# Side-chain swaps in a nanobody modelled against a MazG domain protein

The target was the NTP pyrophosphohydrolase MazG putative catalytic core domain-containing protein from a Prolixibacteraceae bacterium.

Target sequence: METVAVEGKSLNQLSELCHSIAKEKGFWDEKRNIGEALMLVVTELAEAMEAHRKQDDANFKEELADTFIRLLDLCGGLGIDIEEEIHQKTLVNKKRPYKHGKIC

Starting nanobody, numbered sequentially along the chain: QVQLVESGGGLVQPGGRLRLSCAASGFTDPIQLMQWYRQSPGTERELVAAIVILVGVTDYGDSVKGRFTISRDNAKTTVYLEMNSLKPEDTATYYCSAHTKLNQYWGRGTQVTVSS

Co-folded model of the target and the binder:
Amino acid sequence: METVAVEGKSLNQLSELCHSIAKEKGFWDEKRNIGEALMLVVTELAEAMEAHRKQDDANFKEELADTFIRLLDLCGGLGIDIEEEIHQKTLVNKKRPYKHGKIC
Amino acid sequence: QVQLVESGGGLVQPGGRLRLSCAASGFTDPIQLMQWYRQSPGTERELVAAIVILVGVTDYGDSVKGRFTISRDNAKTTVYLEMNSLKPEDTATYYCSAHTKLNQYWGRGTQVTVSS
Repeated sequence: METVAVEGKSLNQLSELCHSIAKEKGFWDEKRNIGEALMLVVTELAEAMEAHRKQDDANFKEELADTFIRLLDLCGGLGIDIEEEIHQKTLVNKKRPYKHGKIC
Repeated sequence: QVQLVESGGGLVQPGGRLRLSCAASGFTDPIQLMQWYRQSPGTERELVAAIVILVGVTDYGDSVKGRFTISRDNAKTTVYLEMNSLKPEDTATYYCSAHTKLNQYWGRGTQVTVSS
């Protein structure tokens, strides 16, 4: 029995995994249109919004997973070190004032 | 049976205007994204415009930005491409495309010829 283990993988490792599967399925055989790839991420978020409105919790979680998969594939295809980008942004965010001050 | 049927193509003078339509039918899975592509003989297919059907977010190729507008009807089964300020380089076969979650579908195309 063959499984795909995602537990214990770093975000960069998951990005590489998602991208390798997309390549095997031919999604990167032609030059990838970045705008199209981003629009497809938007479609998964729109599906998540619909699932939330319908109180369909299982589908909501599935669409969030699809969103991450598409983003991680794109990062892998573009050679983006997404862990480093998140790390730098998290450092900035830890320095922000407490939200109770003014903004929700 | 899934179909994408383009219409509205034709011959127009430079500076003219055309409106293309793409009617989607027979889809059992929700259409997520619809697009217009174009191709001239000897060139690669080029993305012209795209719209996320559920929420109406749009994008355009650089060569048509500001001149072309993609839109959808209220039933979300037809998309349009309003083409203004047409130029000879806009001459191409225009194809409608639709993405469902797992598949991409194509229409047969409609010819647009801009002749000076």

All structures and changes in binding described here were computed, and none was measured.

## The CDRs along the target's helices

Step 1 combined Leu54Lys and His99Arg in the nanobody, and predicted affinity was essentially unchanged. In CDR2, Lys54 kept the leucine's contacts with target Ala46 and Glu50 and formed salt bridges to Glu47 and Glu50. In CDR3, Arg99 still lay against target Leu40 and added a salt bridge to Glu36. The new ion pairs brought no net benefit, perhaps because they only repaid the cost of removing water from the charges. The starting design remained the parent, the best design so far and the basis for the next swaps.

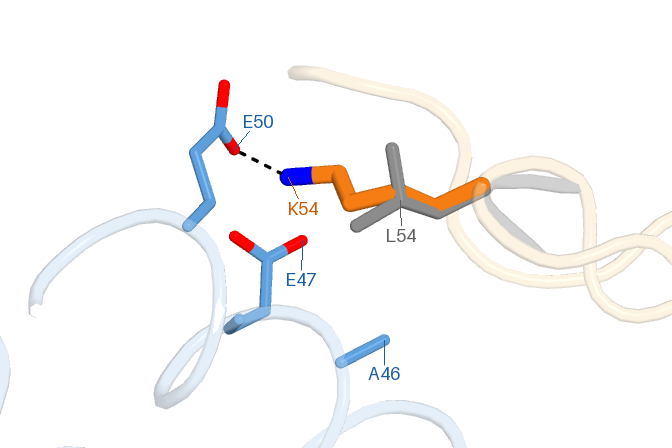
Leu54Lys beside target Ala46, Glu47 and Glu50, with the old side chain in gray, the new one in orange and target residues in blue. In every panel, a dashed line is a polar contact in that particular model; some don't hold up in repeat predictions, and the text doesn't count them.

Step 2, Val57Phe with Lys101Ser, was inferior to the parent by the score. The variant could not be placed reliably on the target. In the parent, Val57 in CDR2 rested on target Met39, while Lys101 in CDR3 formed salt bridges with target Glu44, Glu63 and Asp66. Serine is too short and lacks the charge to replace those links, though the bulkier phenylalanine may also have interfered.

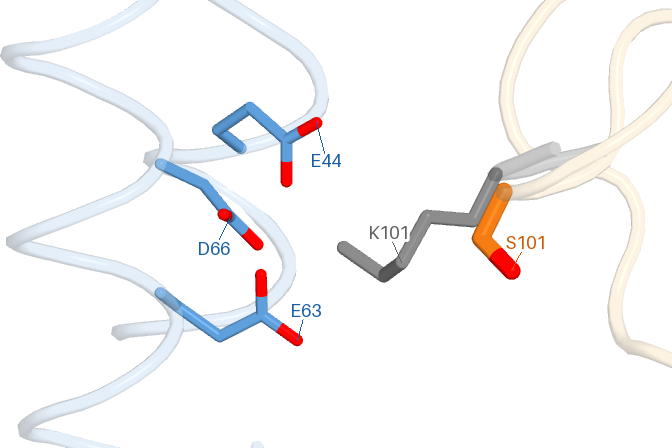
Lys101Ser with target Glu44, Glu63 and Asp66.

Leu33Ala and Val55Ile, in step 3, lowered predicted affinity. Again the binding geometry was uncertain. The parent's Leu33 in CDR1 covered target Met39 and Leu40, and its Val55 in CDR2 touched target Ala46. Trimming leucine to a methyl group may have left a hydrophobic patch uncovered, but that effect could not be separated from the enlargement at position 55.

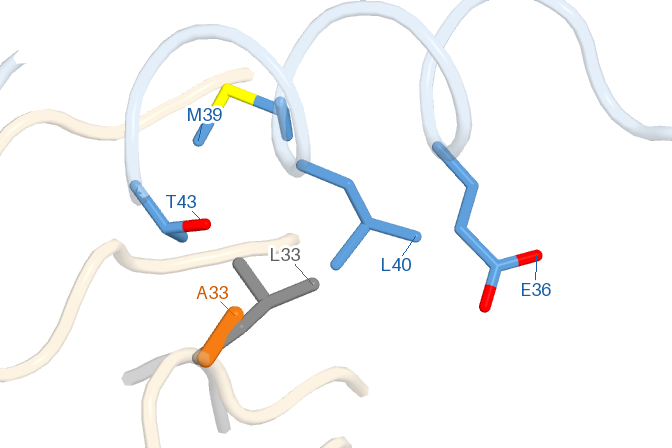
Leu33Ala with target Glu36, Met39, Leu40 and Thr43.

Step 4 introduced Gln32Arg and His99Phe, and predicted affinity rose. In CDR1, Gln32 had contacted only target Thr43. Arg32 kept that contact, lay along Glu47 and formed salt bridges with Glu44 and Glu63. Phe99 met target Glu36 as well as Leu40, and the nanobody's Leu54 gained a contact with target Glu47. A long cation plausibly suited the acidic cluster and a nonpolar ring the neighboring leucine, although their shares of the gain were unknown. This design became the parent.

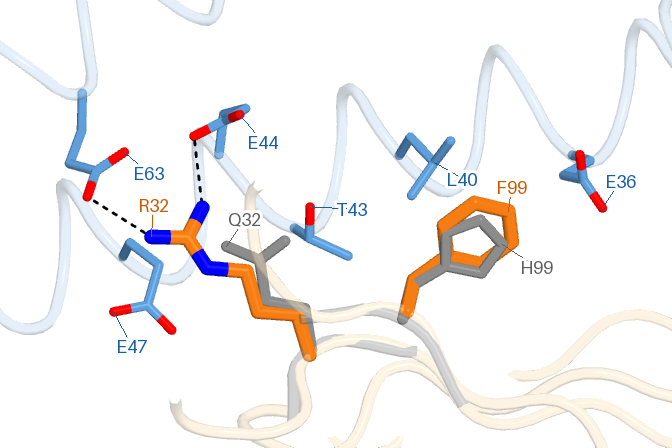
Gln32Arg and His99Phe with target Glu36, Leu40, Thr43, Glu44, Glu47 and Glu63.

The pairing of Leu54Val and Lys101Gly in step 5 was inferior by the score. Val54 touched target Ala46 and Glu50, where leucine had touched Ala46 and Glu47. Gly101 preserved a backbone hydrogen bond to target Arg70 but gave up the salt bridges to Glu44, Glu63 and Asp66. Their loss was a likely cause, and a new contact between the nanobody's Leu102 and target Phe27 did not make up the difference.

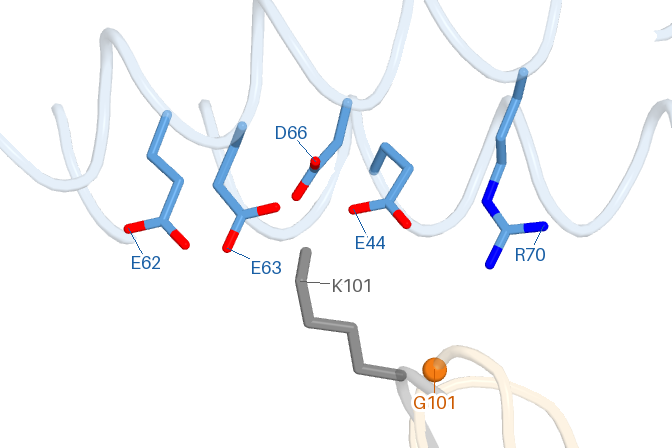
Lys101Gly with target Glu44, Glu63, Asp66 and Arg70.

## Contacts with target Glu36 and Ala46

With Val55Asn and Gln104Arg, step 6 was superior by the score. Asn55 rested on target Ala46 much as valine had. In CDR3, Gln104 had only grazed target Glu36, whereas the longer, positively charged Arg104 formed a salt bridge with it. That ion pair was the more evident explanation, though neither swap was tested alone. Both were carried forward in the new parent.

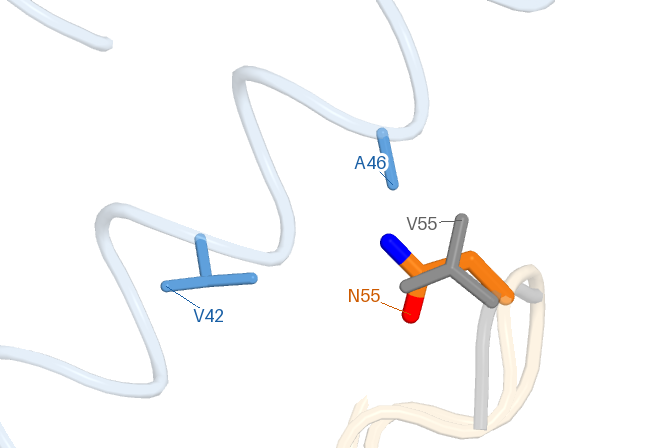
Val55Asn with target Val42 and Ala46.

Predicted affinity fell in step 7, which combined Leu54Ile and Thr58Leu. Ile54 retained target Ala46 and Glu50 but missed Glu47, as valine had in step 5. Side chains that branch close to the backbone may reach less well along this helix. Position 58, also in CDR2, made only marginal contact with target Met39 as either residue, so the added hydrophobic bulk found little to cover.

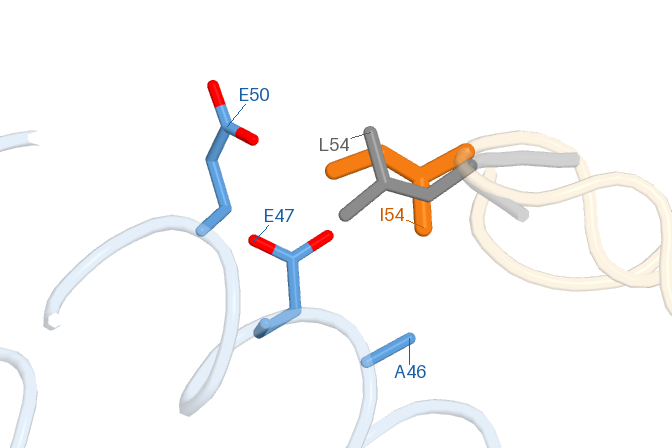
Leu54Ile with target Ala46, Glu47 and Glu50.

Step 8 made the swaps Leu54His and Leu102Lys, and predicted affinity was much lower. His54 kept target Ala46 and Glu50, even hydrogen bonding to the latter, but lost Glu47. In CDR3, Leu102 had brushed target Phe27, while Lys102 found no stable partner. The backbone hydrogen bond from the nanobody's Lys101 to target Arg70 also disappeared. This suggested a shift in CDR3, although these modest changes did not fully explain so large a drop.

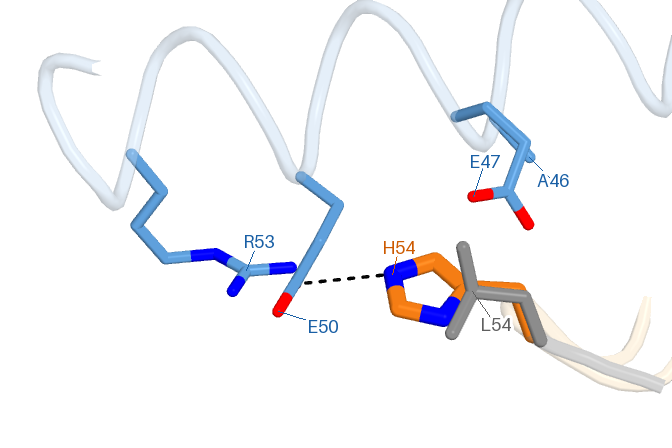
Leu54His with target Ala46, Glu47, Glu50 and Arg53.

## The acidic cluster and its neighbors

Step 9 restored two starting residues through Arg32Gln and Arg104Gln, and the result was far inferior by the score. In the parent, Arg32 formed salt bridges with target Glu44, Glu47 and Glu63. Gln32 kept the Thr43 contact but offered only a hydrogen bond to Glu47. Gln104 scarcely reached target Glu36, and the nanobody's Lys101 lost its backbone bond to target Arg70. Because Phe99 and Asn55 were still present, the drop pointed to one or both arginines as important.

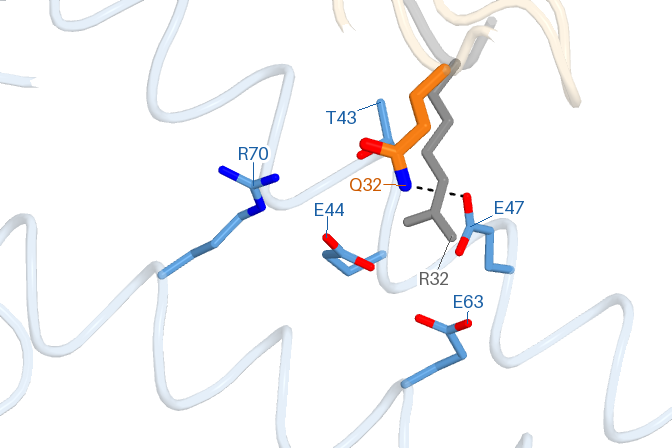
Arg32Gln with target Thr43, Glu44, Glu47, Glu63 and Arg70.

Arg32Leu and Arg104Tyr, in step 10, gave a much lower predicted affinity. Leu32 preserved the packing against target Thr43 and Glu47 but could form no salt bridges. Tyr104 replaced the ion pair at target Glu36 with a hydrogen bond. The nanobody's Lys101 picked up a salt bridge to target Glu47, which was not enough to compensate. Packing and neutral hydrogen bonds appeared to be poor substitutes for this pair of charges.

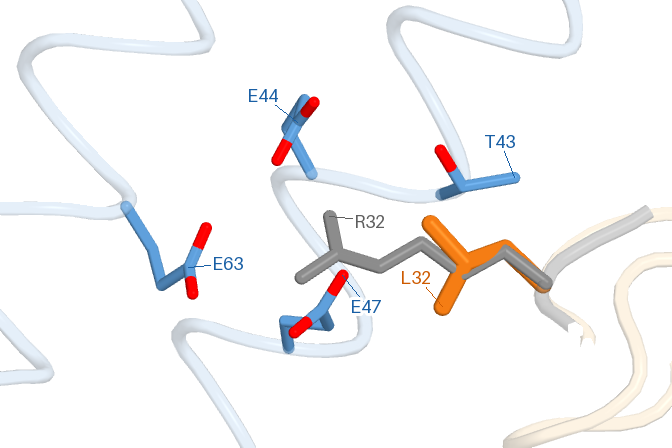
Arg32Leu with target Thr43, Glu44, Glu47 and Glu63.

In step 11, Thr58Asp with Phe99Tyr proved inferior by the score. Asp58, like threonine, hardly touched target Met39, and it brought a negative charge toward an acidic surface. Tyr99 kept the ring's contacts with target Glu36 and Leu40 and added a hydrogen bond to Glu36. Meanwhile, the nanobody lost the hydrogen bonds from Gln35 to target Glu36 and from the Lys101 backbone to target Arg70. The new hydroxyl may have disturbed an existing polar network.

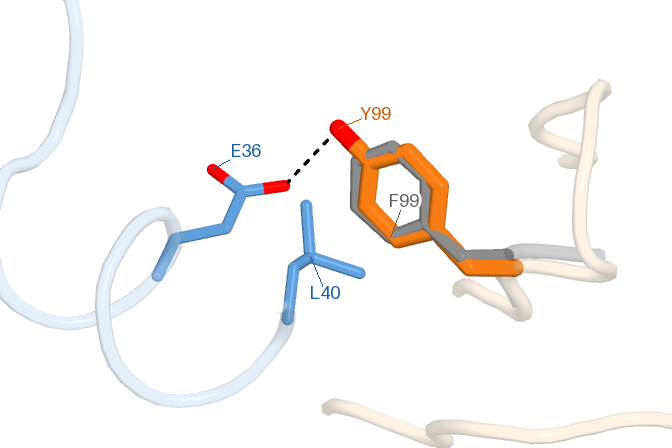
Phe99Tyr with target Glu36 and Leu40.

Predicted affinity dropped sharply in step 12, with Arg32Asn and Leu54Tyr. No dependable model of the complex emerged. A short, neutral asparagine would not be expected to replace arginine's salt bridges to target Glu44, Glu47 and Glu63. Tyrosine also put a large ring where leucine had fitted against target Ala46, Glu47 and Glu50. Either swap could have been responsible.

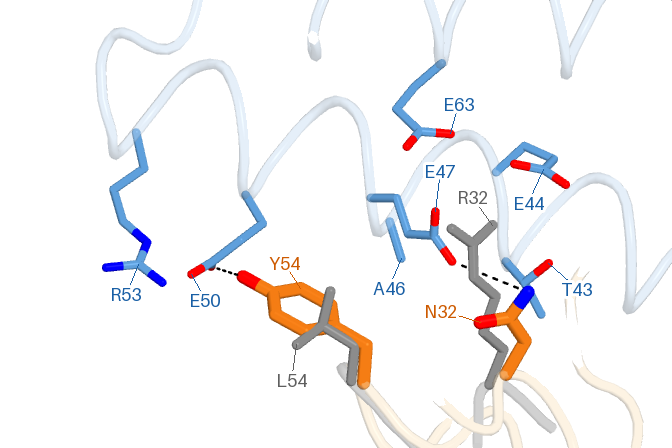
Arg32Asn and Leu54Tyr with target Thr43, Glu44, Ala46, Glu47, Glu50 and Glu63.

Step 13 paired Arg32Thr with Lys101Tyr and was far inferior to the parent by the score. Thr32 touched only target Thr43. Tyr101 lay against target Glu44 and Asp66, hydrogen bonded to Asp66 and kept the backbone bond to Arg70, while the nanobody's Leu102 settled against target Phe27. Both positions thus stayed in contact, but all their salt bridges were gone. The acidic cluster had lost both cationic partners, which probably accounted for the decline.

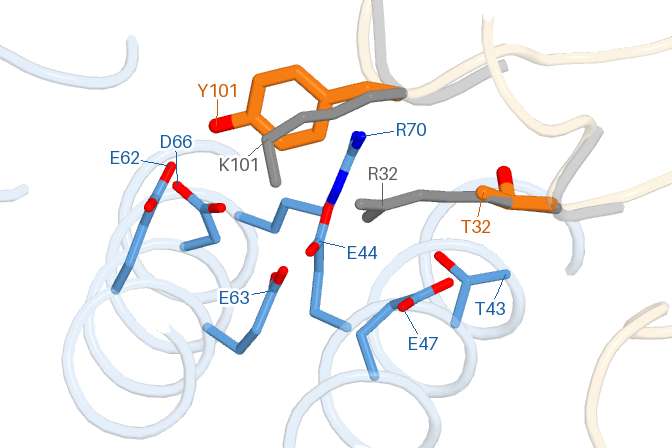
Arg32Thr and Lys101Tyr with target Thr43, Glu44, Glu47, Glu63, Asp66 and Arg70.

## The surface around target Met39 and Leu40

Leu33Val and Lys101Arg made up step 14, and predicted affinity was far lower. The pose was too uncertain for contacts to be assigned. The parent's Leu33 spanned target Met39, Leu40 and Thr43, which a shorter valine might not do. Arginine preserved the charge at position 101, but its broad, flat head might fit differently among target Glu44, Glu63 and Asp66.

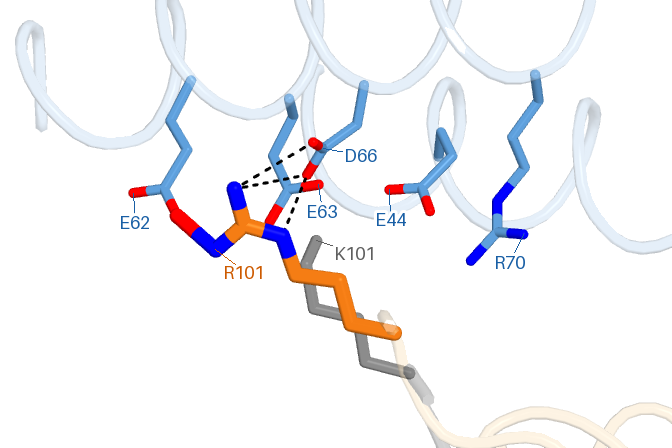
Lys101Arg with target Glu44, Glu63, Asp66 and Arg70.

Step 15 combined Leu33Val with Asn55Tyr and was also far inferior by the score. It too lacked a credible pose. Tyrosine may have crowded the spot where Asn55 met target Ala46. However, all three variants that shortened Leu33 had lost a reliable pose, each with a different second swap. This suggested that the leucine's reach across target Met39 and Leu40 mattered, and it left the effect of Lys101Arg unresolved.

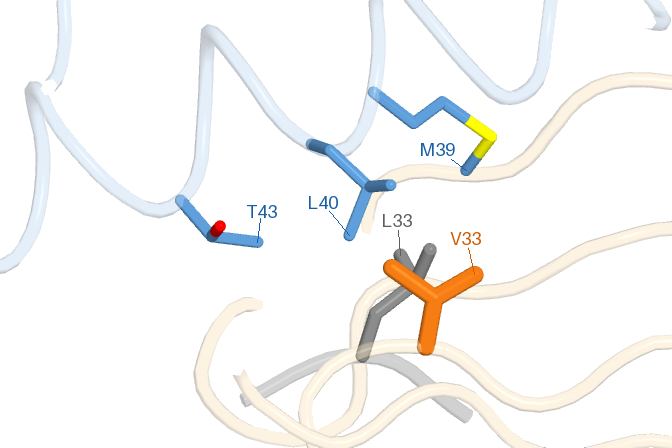
Leu33Val with target Met39, Leu40 and Thr43.

For Gln35Arg and Val52Pro in step 16, predicted affinity was much lower. The nanobody had no well-defined position on the target. In the parent, Gln35 in CDR1 lay against target Glu36 and hydrogen bonded to it, and Val52 in CDR2 contacted target Met39, Val42 and Thr43. Arginine may have been too large for this site despite its complementary charge. Proline, which lacks a backbone amide hydrogen, may have distorted CDR2.

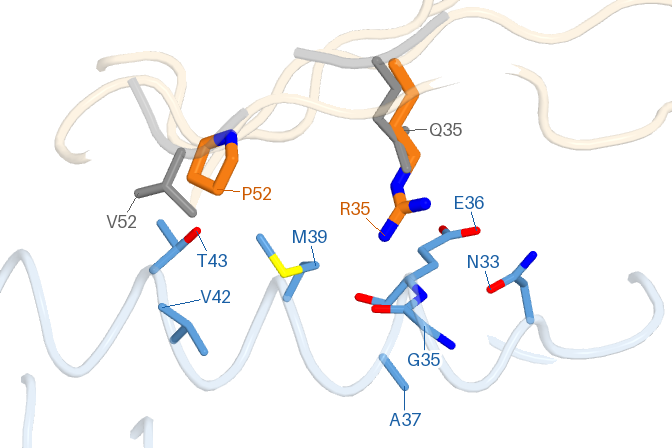
Gln35Arg and Val52Pro with target Glu36, Met39, Val42 and Thr43.

Step 17 introduced Asp59Tyr and Leu102Tyr, giving a higher predicted affinity. In CDR2, Asp59 had touched only target Met39, whereas Tyr59 extended over Gly35 as well. Glycine leaves room for a ring to lie close to a helix, and the swap also removed a negative charge facing an acidic target. Elsewhere in the nanobody, framework Leu47 gained contact with target Glu36, and Ala50 in CDR2 with target Met39. Tyr102 only skimmed target Phe27 and Asp66, making position 59 the likelier contributor. This design became the parent.

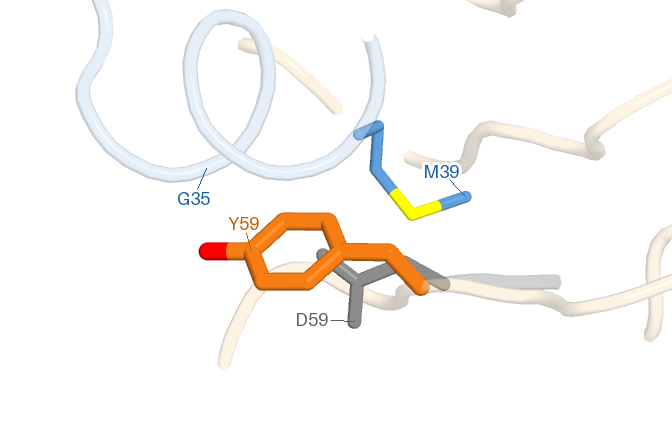
Asp59Tyr with target Gly35 and Met39.

Step 18, Tyr59Phe with Phe99Tyr, was inferior by the score, and the parent was kept. Phe59 covered target Gly35 and Met39 as tyrosine had. Tyr99 retained target Glu36 and Leu40 and again added a hydrogen bond to Glu36. These contacts did not explain the decline. Phe99Tyr had also appeared in the unfavorable step 11, which cast suspicion on its hydroxyl without isolating it.

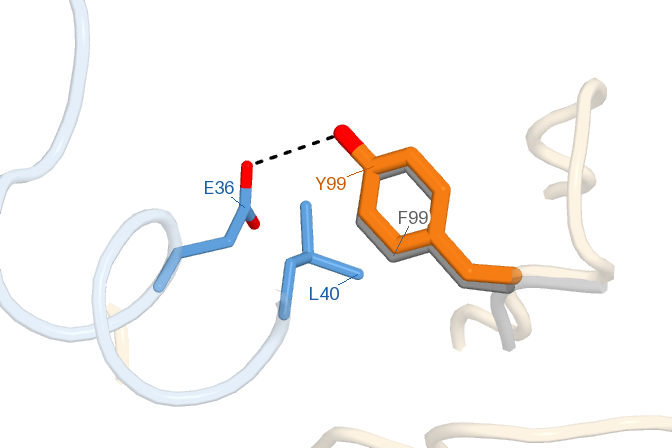
Phe99Tyr with target Glu36 and Leu40.

## The resulting design and the target's preferences

The best design came from step 17 and carried Gln32Arg, Val55Asn, Asp59Tyr, His99Phe, Leu102Tyr and Gln104Arg. Its predicted affinity was far higher than that of the starting nanobody, and its interface was modelled with confidence.

Final sequence: QVQLVESGGGLVQPGGRLRLSCAASGFTDPIRLMQWYRQSPGTERELVAAIVILNGVTYYGDSVKGRFTISRDNAKTTVYLEMNSLKPEDTATYYCSAFTKYNRYWGRGTQVTVSS

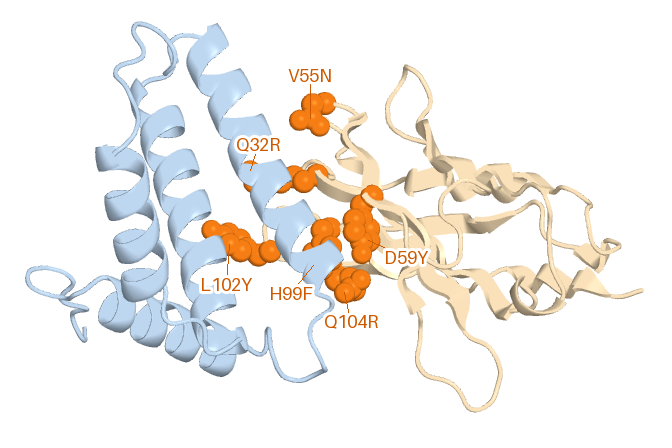
The whole final complex, with the target in pale blue, the nanobody in pale orange and the side chains that differ from the start as orange spheres.

The predictions favored long, positive side chains placed to reach the target's carboxylates. Nanobody Arg32 and Lys101 together engaged target Glu44, Glu47, Glu63 and Asp66. Nanobody Arg104 paired with target Glu36, which also accepted hydrogen bonds from nanobody Gln35 and framework Tyr37. Framework Arg45 added a salt bridge to target Glu30.

They also favored close nonpolar cover of target Gly35, Met39, Leu40, Val42 and Thr43. The nanobody supplied this through Leu33, the small side chains of Ala50, Val52 and Val57, and the rings of Tyr59 and Phe99. No variant that replaced its Leu54, beside target Ala46 and Glu47, improved on the parent, and evidence for particular side chains at 55 and 102 was weak.

Because swaps came in pairs, the cautions remained inferences. The predictions argued against removing the charges at nanobody positions 32, 101 and 104, shortening Leu33, adding a hydroxyl to Phe99, or combining arginine at 35 with proline at 52. Extra positive charge or an extra hydrogen bond was not sufficient in itself. The favored designs added salt bridges and aromatic contacts while preserving the hydrophobic cover around target Met39 and Leu40.